# Side-chain preferences of a nanobody against phosphoribosylglycinamide formyltransferase

The surface that this nanobody covers on bacterial phosphoribosylglycinamide formyltransferase is built largely from loops, with contributions from neighbouring strands and helices. It combines a hydrophobic patch of leucine, phenylalanine and proline with charged aspartate and arginine side chains. Every structure and every effect on binding described here comes from computation, not experiment.

Target sequence: MSARLAVLVSGGGSNLQAVLDACARGELSACVVGVVSNRVDAFALERARLAGVPHTVVPPLTGEARSDYDARLRDAVQHWQPDVVVLAGFMRVLSRVFLDAFALRVVNLHPALPGELPGVRAIERAHAEAVAGRRTRSGVMVHLVPDEGVDDGPVLAVAEVPMTADESFESFAARMHAAEHRLLVDALVQFLDLSSKGAQP

Starting nanobody sequence: QLQLVESGGGLVQAGGSLRLSCTASGRLIFIGWFRQGPGKEREFVALIIILSGDPYYADSVKGRFTISRDNAKNTLYLQMNSLKSEDTAVYYCAAYASDEETGSYPTYWGKGTRVTVSS

Co-folded model of the target and the binder:
Amino acid sequence: MSARLAVLVSGGGSNLQAVLDACARGELSACVVGVVSNRVDAFALERARLAGVPHTVVPPLTGEARSDYDARLRDAVQHWQPDVVVLAGFMRVLSRVFLDAFALRVVNLHPALPGELPGVRAIERAHAEAVAGRRTRSGVMVHLVPDEGVDDGPVLAVAEVPMTADESFESFAARMHAAEHRLLVDALVQFLDLSSKGAQP
Amino acid sequence: QLQLVESGGGLVQAGGSLRLSCTASGRLIFIGWFRQGPGKEREFVALIIILSGDPYYADSVKGRFTISRDNAKNTLYLQMNSLKSEDTAVYYCAAYASDEETGSYPTYWGKGTRVTVSS
């Protein structure tokens, strides 16, 4: 029986595609049972449609309190009864209204090393620092989201990405996205495999 | 079925200490504590990643609370020092583990133990 993944997205969904591809080739013993976007124009929704994966849009409403939005998001995701909720380019901070329903089962990919570059545009900020001579490496991490903290939860997997001051942003971003795709799939494989191996004395 | 049983709650004066215990057996991946204060949503307090033993804490409790586990006794502890009135809550033990009968990966919850911090 395959583990059930729900994937939350806001944009292009290349990390969603990496997960879908890994499931299809049997590398990840899981299935994506649902995709939710907070944006109607997210290309990730098209990726879900092409893969035959259930998907929906939960856009925020004008004047809606965050807790009310998170309740609608929670209900949409709960519909699929996921084992794990994967935040893959989801650009909203989730409240306890959402997180409590999936306690210990929400994971996020962040394109930075632990303790570095919290929040948005981390790839761009890392590149700007390298160009200024202040950074020689960045990385990607997969971490648990137990509370409303931004990119500071327990780290499950890390990959370092070395940098030089003269690399173009486009080249650096491409290497970062490749690292994101590999790390997310590897972390999910290990996360589910550790659950199975944890059954041994 | 995985069973989580909390103990150690009670009434304590601000500035005091308590130690909570949770007995849990089985094939755990994460184990930790959540709490729910009066009229509030349940919130994360601390956890241990079982494989590495690494602890993680919510910002509100860092430096005051210490989570630890005695593997021989299958017991999780939460040492709570320098208690404040905002720490008043029902404290729940929680674990992420596989369910061998269903093949799913649910979150298991204890029934909770009440901590009241008087000013």

Residues are numbered sequentially along each chain, not by an antibody scheme. In the starting complex, binder F30 lies against target L104, L144, L156 and F191, while binder R42 and E43 form salt bridges with target D100 and R96, respectively. Each mutant is compared with the parent, meaning the best design up to that point.

## 1. Y96D

The predicted verdict on Y96D is greatly reduced binding. In the parent, binder Y96 rests against target L104, R105 and F191, whereas the mutant cannot be placed reliably on the target. Aspartate might seem a natural partner for the arginine, but it is probably too short to replace the ring and costly to bury beside hydrophobic residues. The parent is retained.

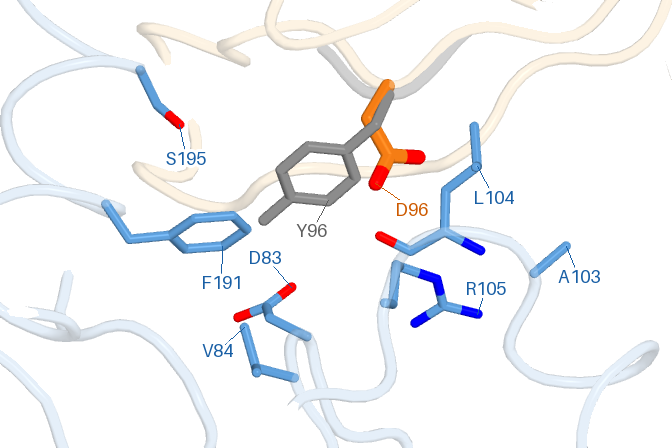
Y96D laid onto the parent's pose, with the old side chain in gray, the new one in orange and target residues, including L104, R105 and F191, in blue. Dashes in these pictures mark polar contacts in a single prediction; some don't hold up in repeat predictions, and the text doesn't count them.

## 2. Y96F

The Y96F swap is predicted to hurt binding severely. Phenylalanine keeps the ring that meets target L104, R105 and F191 and lacks only the hydroxyl, yet no dependable binding mode emerges. This suggests that the position needs some polarity as well as a ring, although the parent shows no hydrogen bond from the hydroxyl to explain so large a loss. The tyrosine stays.

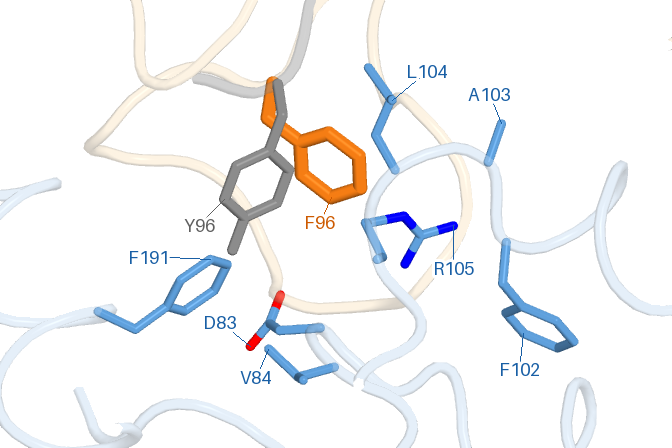
Y96F superimposed on the parent's pose, near target A103, L104, R105 and F191.

## 3. Y96E

Judged against the parent, the Y96E mutant's modelled hold on the target is far looser. The tyrosine's contacts with target L104, R105 and F191 give way to an uncertain placement. Glutamate reaches further than aspartate, so its failure implies that a longer acid is still no substitute for a flat ring. The starting design remains the parent.

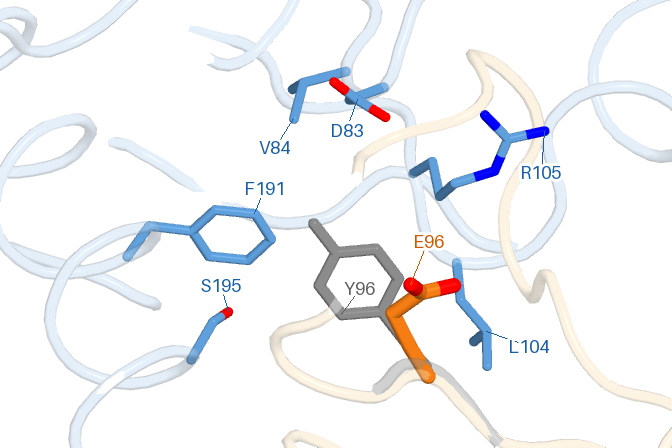
Y96E overlaid on the parent's pose, beside target D83, L104, R105 and F191.

## 4. L51R

In the L51R mutant, predicted recognition of the target is far better. Binder L51 packs against target L194, whereas the arginine forms a hydrogen bond to the backbone of target Q190, a helix residue. Its length and polar tip probably let it reach a backbone acceptor that leucine cannot use. The swap is carried forward, and this mutant becomes the parent.

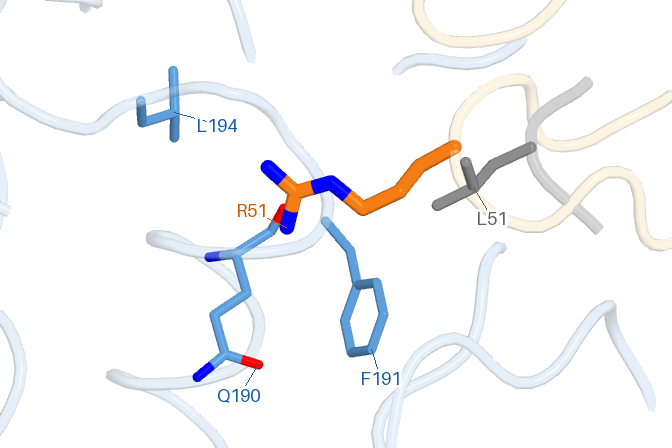
L51R with target Q190, F191 and L194.

## 5. I49K

For I49K, the computed verdict is much weaker binding. Binder I49 only grazes target P154, V155 and L156, but with lysine the nanobody has no well-defined position on the target. All three target side chains are nonpolar, so the likely cost is a charge drawn out of water with nothing to compensate it. The swap is discarded.

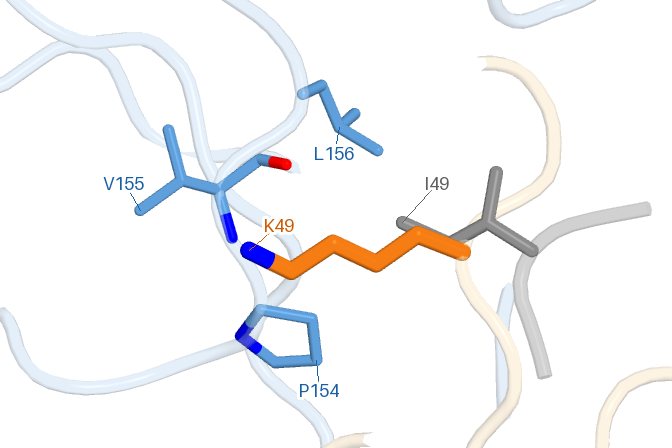
I49K laid onto the parent's pose, facing target P154, V155 and L156.

## 6. Y96G

The Y96G change is expected to hurt binding badly. In the current parent, binder Y96 lies against target L104 and R105, and without its side chain no trustworthy complex is obtained. Glycine presumably leaves a gap where the ring sat and may also loosen the nanobody's own backbone. The parent is unchanged.

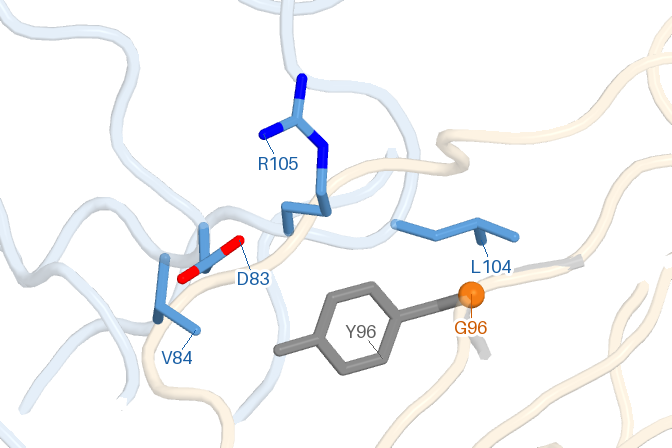
Y96G placed on the parent's pose, with target D83, V84, L104 and R105.

## 7. Y56V

Relative to the parent, Y56V has a far looser predicted grip on the target. Binder Y56 covers target P146, G153 and P154 and makes a hydrogen bond to the backbone of target D152. The valine mutant finds no convincing pose. Aromatic rings stack well on proline and glycine, and valine probably offers too little surface here, besides having no side-chain group for the hydrogen bond. The tyrosine is kept.

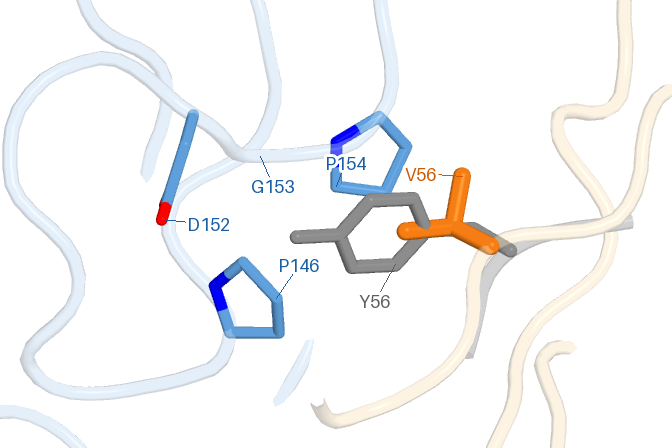
Y56V overlaid on the parent's pose, beside target P146, D152, G153 and P154.

## 8. I29T

With I29T, modelled recognition of the target is far poorer. Binder I29 makes only glancing contact with target F191, L192 and D193, and the mutant's placement is unresolved. Threonine may be too small or too polar for the two hydrophobic neighbours, but such light contacts do not account for the size of the effect. The parent stands.

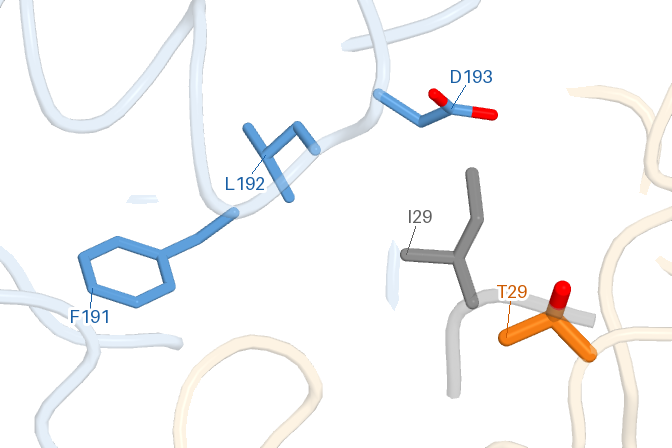
I29T superimposed on the parent's pose, near target F191, L192 and D193.

## 9. Y56N

The verdict on Y56N is a steep fall in predicted binding. The parent's tyrosine engages target P146, G153, P154 and the D152 backbone, while the mutant yields no reliable arrangement. Asparagine can form hydrogen bonds but is shorter and has no ring. Taken with Y56V, this suggests that neither a small polar nor a small nonpolar residue can replace the tyrosine's reach and broad face. The swap is dropped.

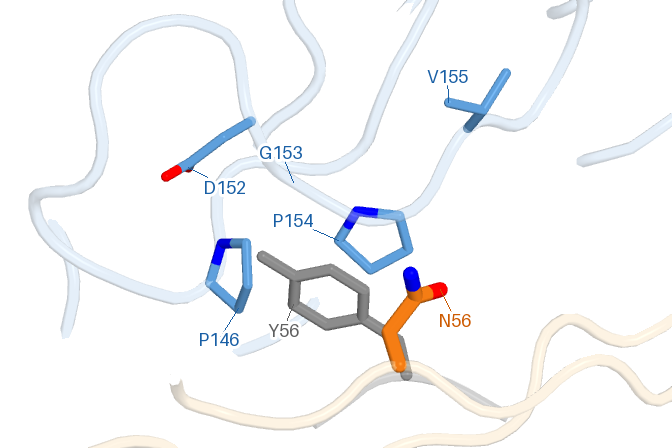
Y56N laid onto the parent's pose, with target P146, D152, G153, P154 and V155.

## 10. R27Y

The R27Y swap greatly harms computed binding. Binder R27 forms a salt bridge with target D193 in the parent, and the mutant cannot be positioned with confidence. A neutral tyrosine cannot preserve that charge pairing, which is the simplest reading of the loss. The arginine is retained.

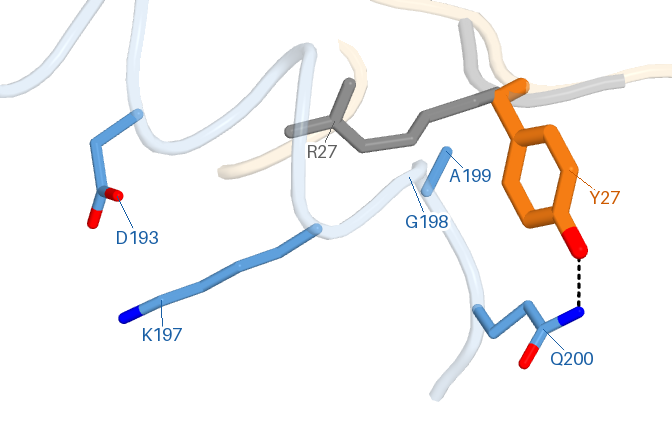
R27Y with target D193, K197, G198, A199 and Q200.

## 11. Y96H

Compared with the parent, the Y96H mutant's predicted hold on the target is firmer. Histidine sits against target L104 and R105 just as tyrosine does, so the contact partners alone do not explain the gain. Unlike aspartate, glutamate, glycine and phenylalanine, both residues combine an aromatic ring with a polar group, and the smaller histidine may fit that role more comfortably. L51R/Y96H becomes the parent.

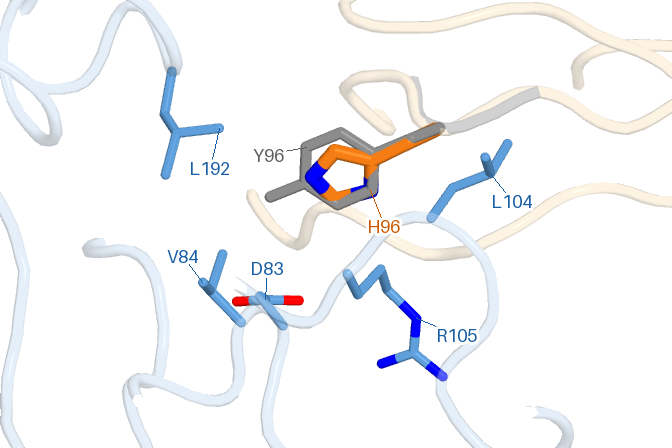
Y96H among target D83, V84, L104, R105 and L192.

## 12. P106Q

In the P106Q mutant, recognition of the target is predicted to be much poorer. Binder P106 brushes target D83 and R105, and glutamine keeps only the light contact with R105. Elsewhere, binder R42 loses its packing and salt bridge with target D100, and binder Y56 loses its hydrogen bond to the target D152 backbone. Proline restricts backbone geometry, so it may hold its loop in a shape that seats the rest of the interface. The proline stays.

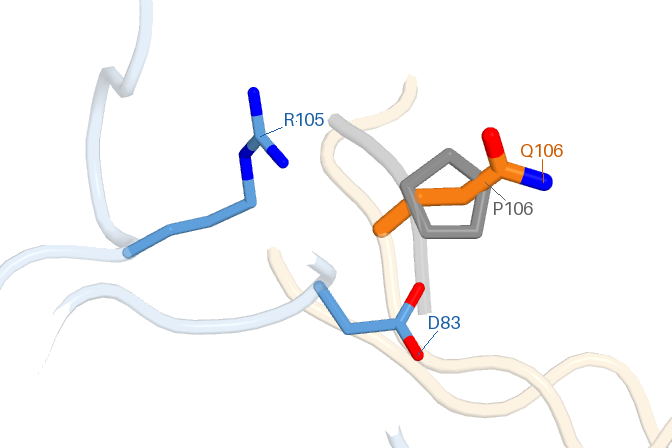
P106Q beside target D83 and R105.

## 13. P106K

The modelled verdict on P106K is sharply reduced binding. Lysine also gives up the proline's slight contact with target D83 and only skims target R105. Binder L47 gains packing with target L144, binder Y105 with target S195, and binder Y56 adds a hydrogen bond to the target V155 backbone. However, binder R51 no longer packs against target Q190, and binder R42 again loses its packing and salt bridge with target D100. Both swaps of the proline thus appear to shift the interface, and here the new contacts do not repay the cost. The parent is kept.

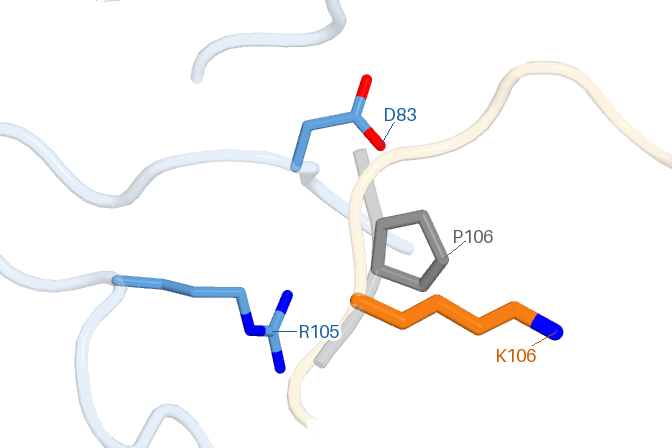
P106K beside target D83 and R105.

## 14. A95Y

The A95Y change is predicted to impair binding heavily. Alanine and tyrosine both make marginal contact with target L104, so the contacts offer no explanation. One possibility is that the much larger side chain crowds the nanobody's own structure next to binder H96. The swap is not carried forward.

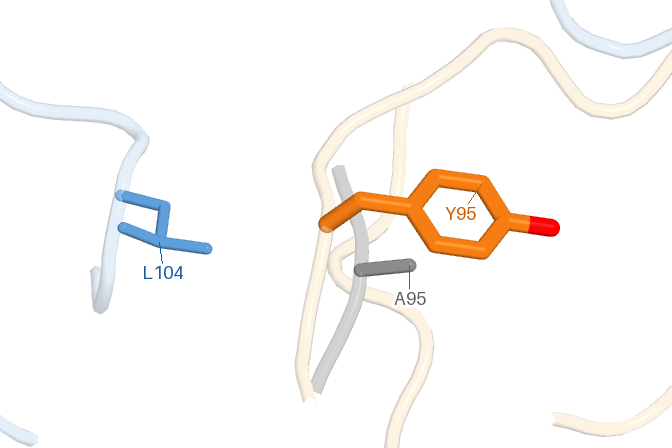
A95Y next to target L104.

## 15. S98F

Set against the parent, S98F gives a firmer computed hold on the target. Neither serine nor phenylalanine makes a persistent target contact. Binder E43 also ceases to pack against target R96, as does binder Y56 against target P146, so the contacts leave the gain unexplained. An indirect effect on the shape of the binder's loop is possible. The swap is kept.

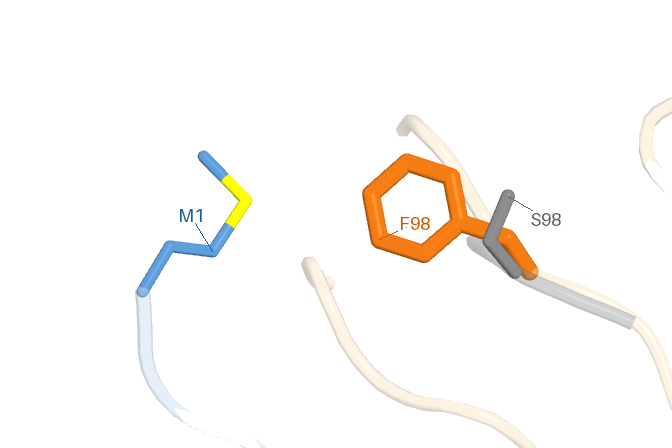
S98F with target M1.

## The resulting design and the target's preferences

The best design overall is L51R/Y96H/S98F. It is predicted to bind far better than the starting nanobody, and its interface is modelled with confidence.

Final nanobody sequence: QLQLVESGGGLVQAGGSLRLSCTASGRLIFIGWFRQGPGKEREFVALIIIRSGDPYYADSVKGRFTISRDNAKNTLYLQMNSLKSEDTAVYYCAAHAFDEETGSYPTYWGKGTRVTVSS

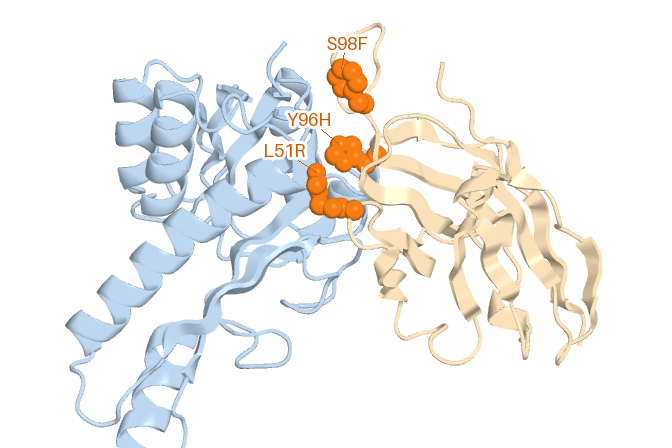
The whole final complex, with the target in pale blue, the binder in pale orange and the side chains changed by L51R/Y96H/S98F as orange spheres.

In this complex, nonpolar binder residues cover much of the site. Binder F30 meets target L104, L144, L156 and F191, binder F34 and W109 meet target A103, and binder F44 and L47 meet target P146 and P154, respectively. Binder Y105 and T107 add hydrogen bonds around target D83, A103 and R105, and the salt bridges from binder R42 and E43 persist. None of these binder positions is varied, so their importance is inferred from contacts alone.

Among the binder positions tested, the predictions favor a polar ring at 96, best of all histidine, which in the final model bonds to the target L104 backbone and lies against target R105 and F191. They favor arginine at 51 facing target Q190, arginine at 27, tyrosine at 56 over target D152 to P154, and isoleucine at 29 and 49. Proline at 106, alanine at 95 and phenylalanine at 98 are also preferred, perhaps because they shape the binder itself. The predictions argue against acids, glycine or a purely nonpolar ring at 96, smaller residues at 56, threonine at 29, lysine at 49, tyrosine at 27 or 95, and long, flexible replacements for the proline at 106.